# Mutations in a nanobody directed at kynurenine formamidase

The target is kynurenine formamidase from Mucorales.

Target sequence: MDITTHTFGAVDNPFKALDIYTPRTSTERTPLLVFIHGGAWRSEDKADHADLAEDLARKGFTVAAINYRLSLHEVPDQPPSVQHPAHIVDSLEAVEFLYRNPGRYDPSRIYLVGHSAGAHIAMMLVLDPTFKASYVRGIVGADGIYDIPLLVKTFPGYMDFIGQAFGLDKTKYLEASPVSKRASPIPPVLIVQSLEDTLIDVAQANAMANHLKSLNADVRLDTSVNGDHYEMLKTPEFVNLVTEFVREKERNC

Starting nanobody, numbered sequentially: QVQLQESGGGLVQAGGSLKLSCTASGLTIRYYNMGWFRQIARKKREFVASISGLRGDTNYLDSVKGRFIISRDDAKNTLYLQMNSLKPEDTAVYYCAAFPIFFSSLTVDDPAYWGQGTQVTVSS

Computed backbone of the complex, before any changes:
């Protein structure tokens, strides 16, 4: 398995980099899975998820794990210079780089896999016309955040990271949420939610699934994967579910 | 299932040293803000030290700063607390806690996994 690191964008920036996991079996016809990490828009790195990328690559996919700029306090008591929509803009730039500069994969067979905050980003990339990556073939959201007003209503303490990433004006939160977005066409969507997740509850997955159903999208909600927020990514069940989703959608083309 | 198991507590003379360990199973400590808390009899648990998930930034209760050192070994999935220059007022049950990396402030009210505790007794 070959692992390569690439910079996307005009300058060397560790937040504008991606890793490509290319198994020896990959060809120019192999699907590409793009993993978008979580971390409340203020933490985590592509390299933190190497095990998942390798597990998916062992299923016969080329896998990219991407970074995006994070909402960090550069100056205490001031809002971060990087806030919404920068995380989405950077992720779009990464996916466009992979689309226009293919390695051993088919750029017409790109799937997004987003976790937590990364699921928010992935859904915005297919549902918000401003950012829509129209060439994406399918999307998986895993224990994701999709309805920001609902999230902060349910967990008021989450304003700690939501305010950091999206600013303090709560009237803007619905507009920043995939559940408020409409696009056409919508690629097939798999929503995965562990019922054991103590940080993001099933209400987020239900809200996203209901919105997608109201748009007549091809959507499936699966709650069979176990584990808390981070552990669910480490299960064979999660890897198998993503694999089955991609293979099914590839067969039906 | 998640389990945090503390060890290394015991009786020690004032001025002495002790090293606590917390071995985690069912979670990967690298993805959590890890903390040590202590409970002196009939008082609420108080923060002692923390190490952030991923980056490993540390924070300490003022009264232990310079005496206690928090560290972790990601390969062993184990959190440590090196306690030096121990004082009788450090006598407490010490708890390991794992908080998701979302939280910038680690309090007993935040969602967390907790260990069962290990007794540290510092004699004068």
């Amino acid at each position: 398995m070959d692992i390569t690191t690439h910079t996307f964008g005009a300058v060397d920036n560790p937040f504008k980099a991606l890793d490509i996991y290319t198994p020896r079996t990959s060809t120019e016809r192999t699907p590409l899975l793009v993993f978008i990490h979580g971390g409340a828009w203020r933490s985590e790195d592509k390299a933190d998820h190497a095990d998942l990328a390798e597990d998916l690559a062992r299923k016969g996919f080329t896998v990219a794990a991407i970074n995006y700029r994070l909402s960090l306090h550069e100056v205490p008591d001031q809002p971060p210079s990087v806030q919404h929509p920068a995380h989405i803009v950077d992720s779009l730039e990464a996916v466009e780089f992979l689309y226009r500069n293919p390695g051993r994969y088919d750029p017409s067979r790109i799937y997004l896999v987003g976790h937590s905050a990364g699921a928010h980003i992935a859904m915005m990339l297919v549902l918000d016309p401003t950012f829509k990556a129209s060439y994406v073939r399918g999307i998986v959201g895993a224990d994701g955040i999709y309805d920001i007003p609902l999230l902060v209503k349910t967990f008021p303490g989450y304003m700690d990271f939501i305010g950091q990433a999206f600013g303090l004006d709560k009237t803007k939160y619905l507009e920043a949420s995939p559940v408020s977005k409409r696009a056409s066409p919508i690629p097939p969507v798999l929503i995965v939610q562990s019922l054991e997740d103590t940080l993001i509850d099933v209400a987020q997955a239900n809200a996203m699934a209901n919105h997608l159903k109201s748009l007549n999208a091809d959507v499936r909600l699966d709650t069979s994967v176990n584990g808390d927020h981070y552990e669910m990514l480490k299960t064979p069940e999660f890897v198998n579910l993503v694999t089955e989703f991609v293979r099914e959608k590839e067969r039906n083309c | 299932q998640v389990q945090l198991q503390e060890s290394g507590g015991g009786l020690v003379q004032a001025g002495g040293s002790l090293k606590l360990s917390c071995t985690a199973s069912g979670l990967t400590i690298r993805y959590y803000n890890m903390g040590w808390f202590r409970q002196i009899a009939r008082k609420k648990r108080e923060f002692v030290a923390s190490i952030s998930g991923l980056r490993g930034d540390t924070n300490y209760l003022d009264s232990v700063k310079g005496r206690f050192i928090i560290s972790r070994d990601d390969a062993k999935n184990t959190l440590y607390l090196q306690m030096n220059s121990l004082k009788p007022e450090d006598t407490a049950v010490y708890y390991c806690a794992a908080f998701p990396i979302f939280f910038s402030s680690l309090t007993v009210d935040d969602p967390a996994y907790w260990g069962q505790g290990t007794q540290v007794t510092v004699s004068s």

Structures and outcomes are computed rather than measured, with each effect drawn from a comparison of predicted interfaces.

## Design 1: p.Leu27Tyr/p.Phe102Val

In the starting binder, the first baseline, CDR1 residue Leu27 grazes target Glu231. Phe102 in CDR3 lies against target Gly39, Ala40, Phe161, Leu199 and His229, with a backbone hydrogen bond to Arg42. The variant's predicted binding underperforms the baseline. No reliable pose emerges; valine may be too small to replace the ring, although neither mutation is isolated.

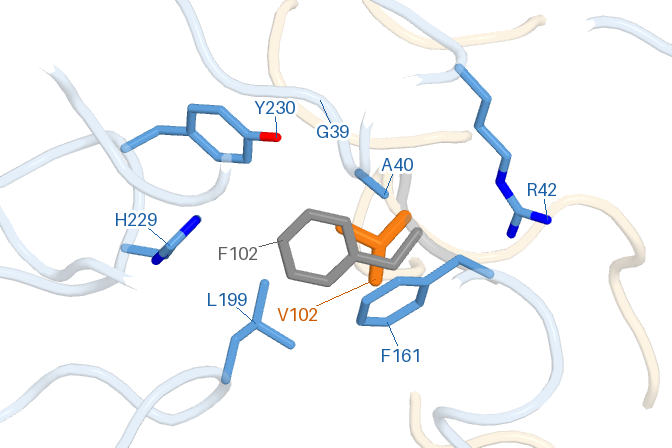
Binder p.Phe102Val (old side chain gray, new orange) among target residues (blue) including Phe161 and Leu199. These views use one predicted model apiece and draw its polar contacts as dashes; the text goes by what most predictions agree on, which may be fewer bonds.

## Design 2: p.Gly26Asp

Binder Gly26 in CDR1 only brushes target Glu231. With aspartate here, predicted binding persists essentially unchanged. Asp26 remains just as peripheral, which probably explains the tolerance, and is not carried forward.

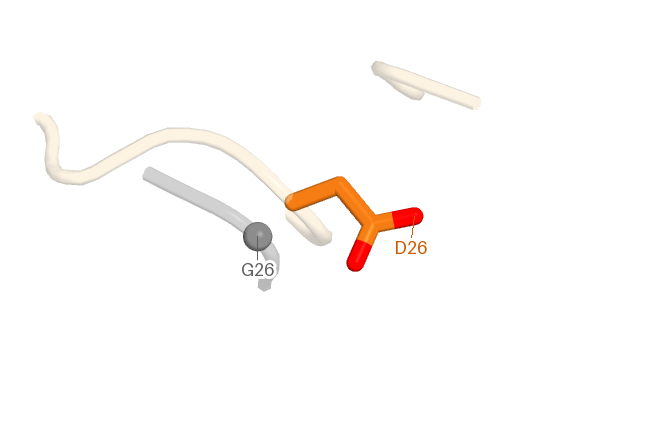
Binder p.Gly26Asp, with no target residue near enough to draw.

## Design 3: p.Gly26Arg

The same glycine, at the fringe of target Glu231, becomes arginine. The prediction is a probable impairment. An opposite charge might seem attractive, but the pose is uncertain and no contact explains the result.

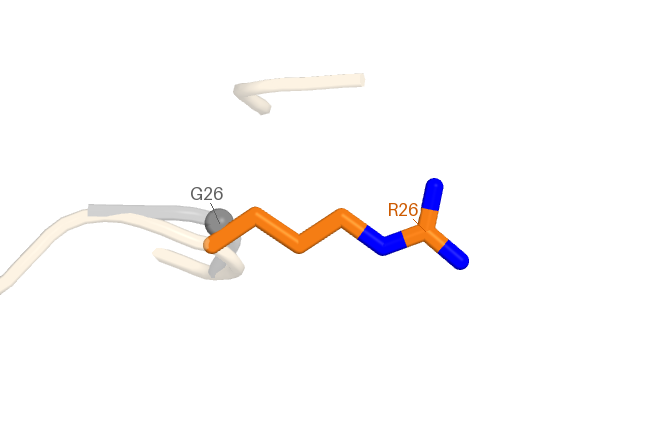
Binder p.Gly26Arg overlaid on the baseline pose, with no target residue in range.

## Design 4: p.Ile101Leu/p.Phe102Ser

In CDR3, Ile101 rests on target Tyr230, while its neighbour Phe102 reaches the pocket lined by target Phe161 and Leu199. Modelled binding falls short of the baseline. The new contacts are unresolved, but a small, polar serine would plausibly leave the pocket underfilled.

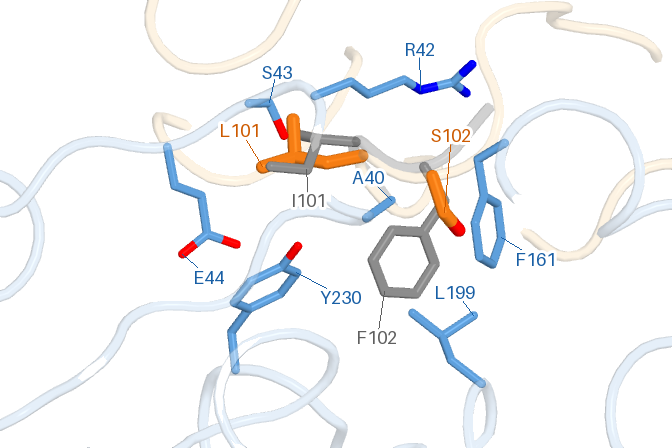
Binder p.Ile101Leu/p.Phe102Ser overlaid on the baseline pose, near target Phe161, Leu199 and Tyr230.

## Design 5: p.Ile101Trp/p.Phe102Ser

Serine again replaces the binder's pocket phenylalanine, while tryptophan replaces the isoleucine on target Tyr230. Binding is expected to deteriorate. The variant has no dependable placement, suggesting that a larger ring next door cannot stand in for Phe102.

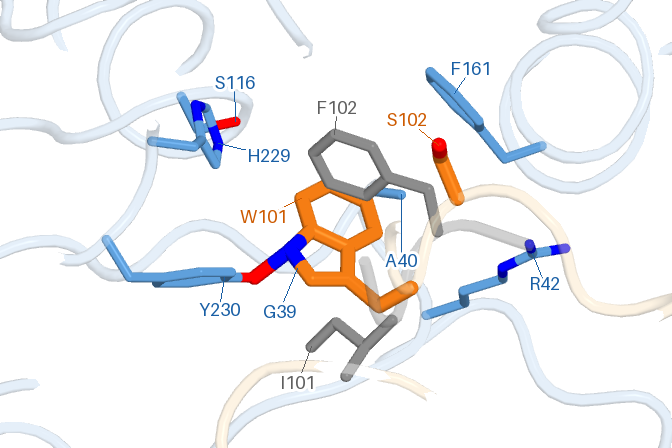
Binder p.Ile101Trp/p.Phe102Ser near target Phe161, His229 and Tyr230.

## Design 6: p.Phe102Leu/p.Tyr113Met

Binder Phe102 occupies the pocket, and Tyr113, also in CDR3, hydrogen-bonds to target Asp228. Impairment is the predicted result. The pose is unsettled; methionine lacks tyrosine's hydroxyl and leucine lacks a ring, so either loss could contribute.

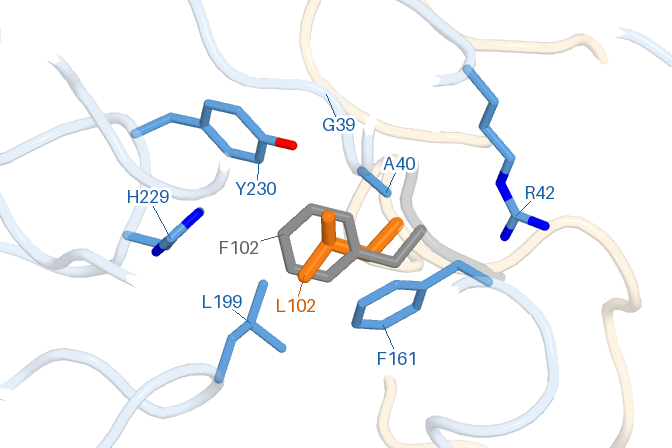
Binder p.Phe102Leu near target Ala40, Phe161 and Leu199.

## Design 7: p.Phe102Leu

Here the only change is to the binder ring that meets target Phe161, Leu199 and His229. Computed binding trails the baseline. Leucine alone is enough to leave the pose in doubt, implying that the pocket needs phenylalanine's size or flat shape as well as hydrophobicity.

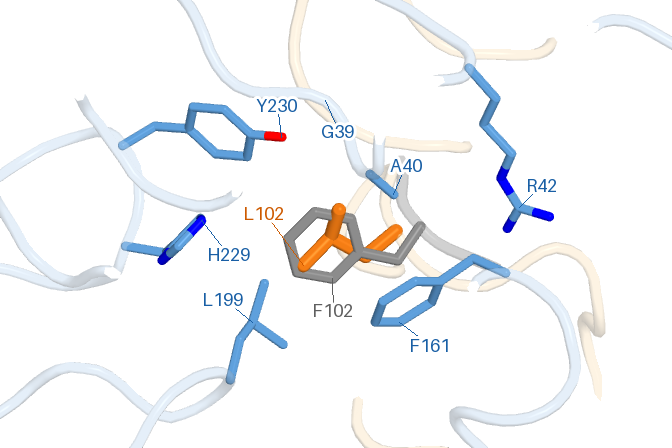
Binder p.Phe102Leu beside target Arg42, Phe161 and His229.

## Design 8: p.Leu54Pro/p.Phe102Val

Leu54 in CDR2 leans on target Glu44 and Asp48, and changes together with the binder's pocket phenylalanine. Binding is predicted to weaken. No trustworthy complex results. Proline may distort CDR2, but losing the ring could suffice.

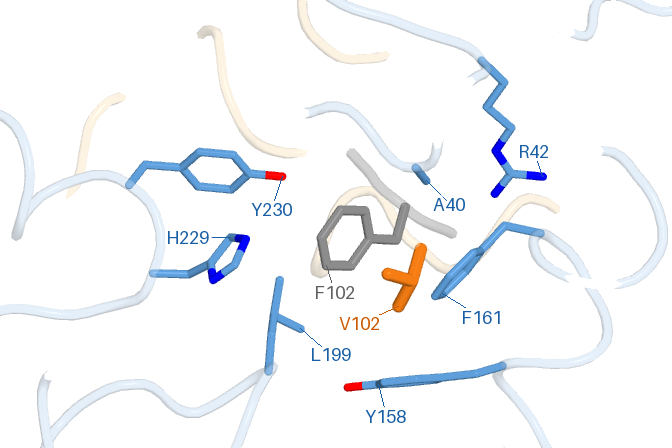
Binder p.Phe102Val near target Tyr158, Phe161 and Leu199.

## Design 9: p.Leu54Phe

Binder Leu54, lying against target Glu44 and Asp48, becomes phenylalanine. The variant's predicted binding far outperforms the baseline, which it replaces.

Phe54 keeps both contacts and also reaches target Tyr230, probably because its broad ring spans more surface. Elsewhere, binder Arg55 gains contact with target Leu72, and binder Ile101 gains contact with target Gly39 and a backbone hydrogen bond to Arg42. Binder Thr28 loses its backbone hydrogen bond to target Glu231, and binder Phe102 leaves target Gly39, suggesting that the interface resettles.

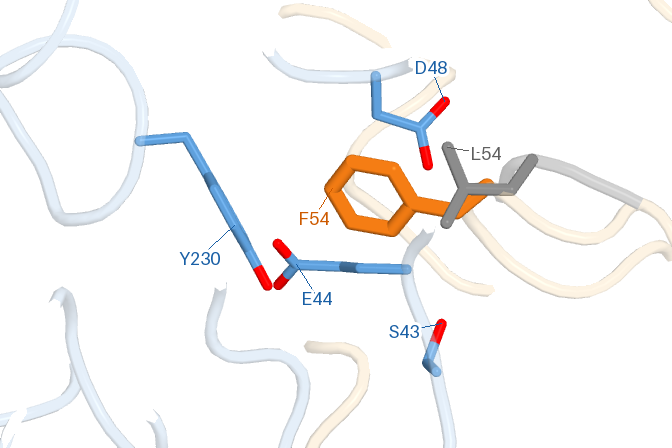
Binder p.Leu54Phe beside target Ser43, Glu44, Asp48 and Tyr230.

## Design 10: p.Thr28Tyr/p.Phe54Leu

Thr28 in CDR1 now only skims target Glu231, whereas binder Phe54 spans target Glu44, Asp48 and Tyr230. Binding is expected to deteriorate sharply. The reversion presumably surrenders the ring's benefit. The pose also becomes unreliable, and since the starting binder accommodates Leu54, Tyr28 probably does harm too.

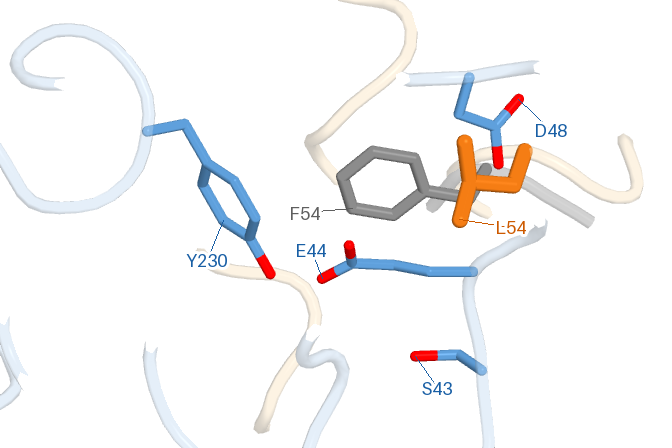
Binder p.Phe54Leu beside target Glu44, Asp48 and Tyr230.

## Design 11: p.Gly53Tyr/p.Pro100Tyr

Gly53 in CDR2 scarcely meets target Ser43, and Pro100 in CDR3 sits against target Leu199. The prediction is a severe impairment. New contacts cannot be assigned; glycine and proline both shape loops, so bulky replacements may bend the backbone or crowd the target.

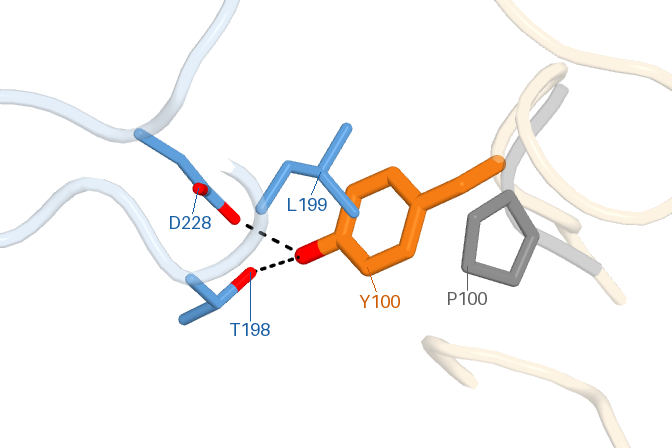
Binder p.Pro100Tyr near target Thr198, Leu199 and Asp228.

## Design 12: p.Tyr31Phe/p.Ile101Asn

Tyr31 in CDR1 contacts target Tyr230 and Lys234, hydrogen-bonding to the latter. Binder Ile101 touches target Gly39 and makes a backbone hydrogen bond to Arg42. Modelled binding falls far below the baseline. With no settled pose, the cause could be the missing hydroxyl, a polar amide replacing a hydrophobic side chain, or both.

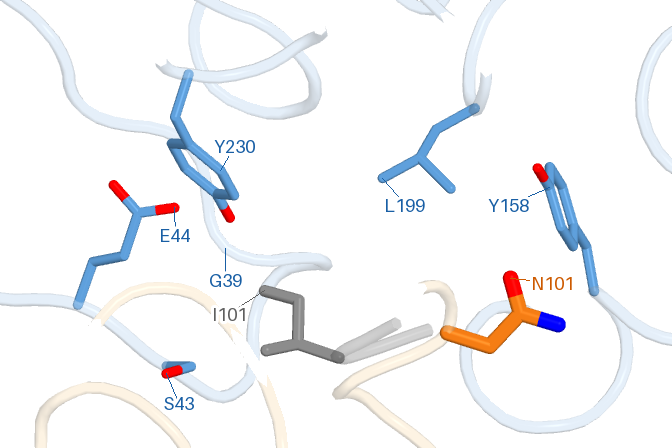
Binder p.Ile101Asn overlaid on the baseline pose, near target Gly39, Glu44 and Tyr230.

## Design 13: p.Gly53Tyr/p.Phe102Arg

Binder Gly53 grazes target Ser43. Binder Phe102 now nestles among target Ala40, Tyr158, Phe161, Leu199 and Ile200, keeping its backbone bond to Arg42. Predicted binding deteriorates greatly. The arrangement is uncertain, but burying a charge in this largely nonpolar pocket is probably costly, and Tyr53 may add strain.

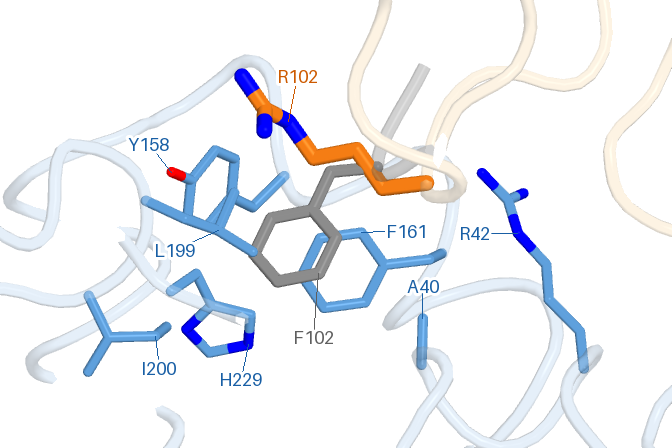
Binder p.Phe102Arg among target Tyr158, Phe161, Leu199 and Ile200.

## Design 14: p.Phe54Lys/p.Phe102Glu

Charged residues replace two binder rings, one against target Glu44, Asp48 and Tyr230, the other in the pocket beside target Arg42. A large impairment is predicted. No convincing pose forms, suggesting that nearby opposite charges cannot repay the lost aromatic packing.

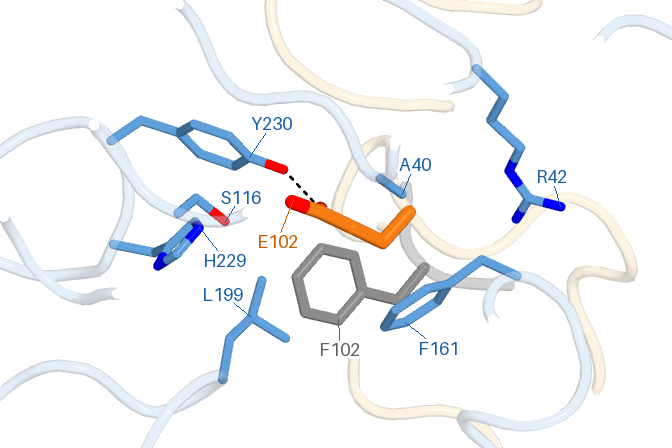
Binder p.Phe102Glu near target Arg42, Phe161 and Leu199.

## Design 15: p.Arg30Lys/p.Tyr31Val

Arg30 in CDR1 forms a salt bridge with target Asp48, while binder Tyr31 engages target Tyr230 and Lys234. The variant's computed binding surpasses the baseline, and both mutations are carried forward.

Lys30 preserves the salt bridge, and Val31 retains only the Tyr230 contact. Binder Arg55 gains target Ser43, while binder Ile101 loses target Gly39. These contacts do not readily explain the gain, and neither mutation can be credited alone.

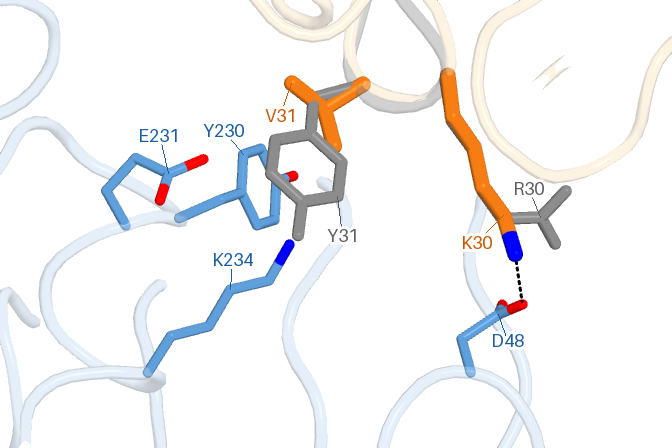
Binder p.Arg30Lys/p.Tyr31Val beside target Asp48, Tyr230, Glu231 and Lys234.

## Design 16: p.Gly53Thr/p.Phe102Leu

Binder Gly53 still lies at the edge of target Ser43, and binder Phe102 still fills the pocket. Binding is expected to decline steeply. The contacts are indeterminate; leucine is already unfavorable alone, and branched threonine may additionally constrain CDR2.

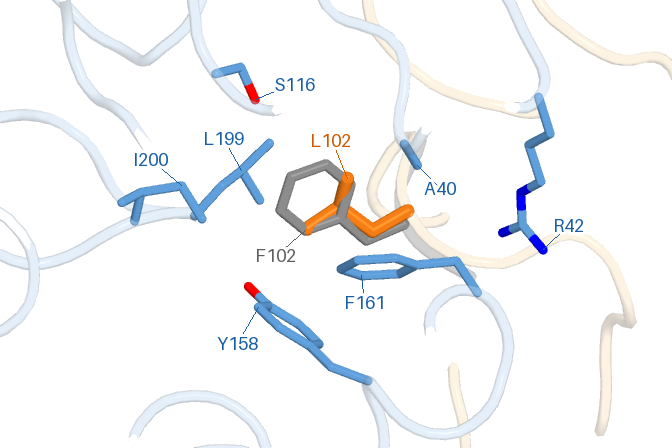
Binder p.Phe102Leu among target Tyr158, Phe161, Leu199 and Ile200.

## Design 17: p.Val31Tyr/p.Asp110Ser

Binder Val31 touches target Tyr230, whereas Asp110 in CDR3 has no consistent target contact. The prediction is a probable improvement, and this variant becomes the baseline.

The restored Tyr31 rests against target Tyr230 and Glu231. Ser110 finds no steady partner, and binder Ile101 loses its backbone bond to target Arg42. Broader packing or one fewer negative charge near an acidic surface may help, but the two effects are not separated.

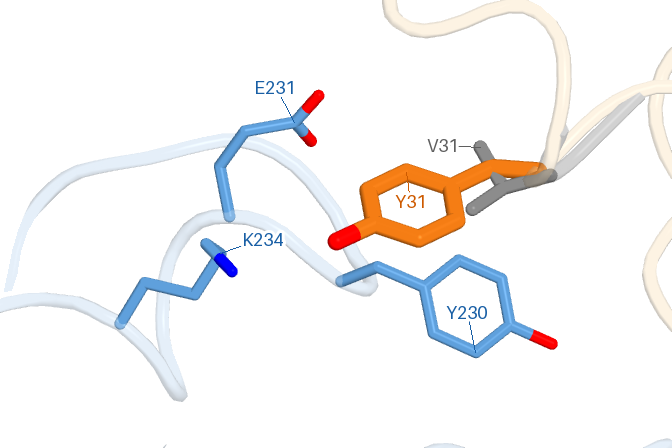
Binder p.Val31Tyr beside target Tyr230, Glu231 and Lys234.

## The combination p.Arg30Lys/p.Leu54Phe/p.Asp110Ser

Design 17 is the best overall, with a confidently modelled interface and predicted binding far better than that of the starting nanobody.

Final sequence: QVQLQESGGGLVQAGGSLKLSCTASGLTIKYYNMGWFRQIARKKREFVASISGFRGDTNYLDSVKGRFIISRDDAKNTLYLQMNSLKPEDTAVYYCAAFPIFFSSLTVDSPAYWGQGTQVTVSS

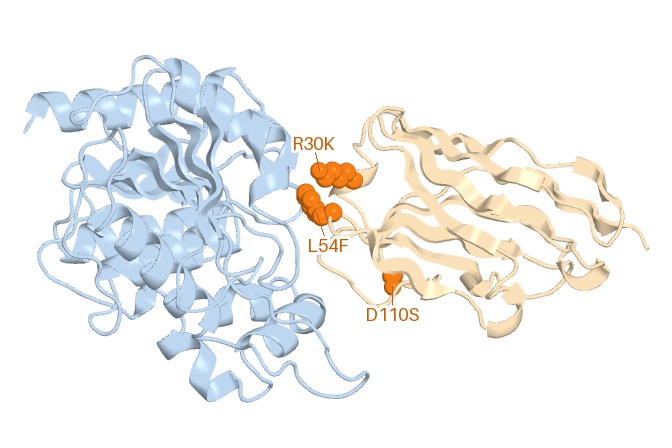
The final complex, with the target pale blue, the binder pale orange and the side chains of p.Arg30Lys/p.Leu54Phe/p.Asp110Ser as orange spheres.

The predictions favor a binder built around two phenylalanines. Phe102 fills the target pocket of Ala40, Tyr158, Phe161, Leu199 and Ile200. Phe54, the only gain traced to a single mutation, covers target Glu44, Asp48 and Tyr230.

Around these, the favored designs keep a positive residue at binder position 30 for target Asp48, and side chains with nonpolar surface at 31 and 101 for target Tyr230. Binder Arg55 meets target Ser43 and Leu72, binder Phe103 lies on target Gly157 and Tyr158, and binder Ser104 hydrogen-bonds to target Asp160, although these three positions are never varied.

The predictions disfavor arginine at binder position 26 and every design that replaces Phe102, whether with an aliphatic, polar or charged residue. Larger side chains at 28, 53 and 100, and polar ones at 54 and 101, also look best avoided, though that evidence comes only from paired mutations.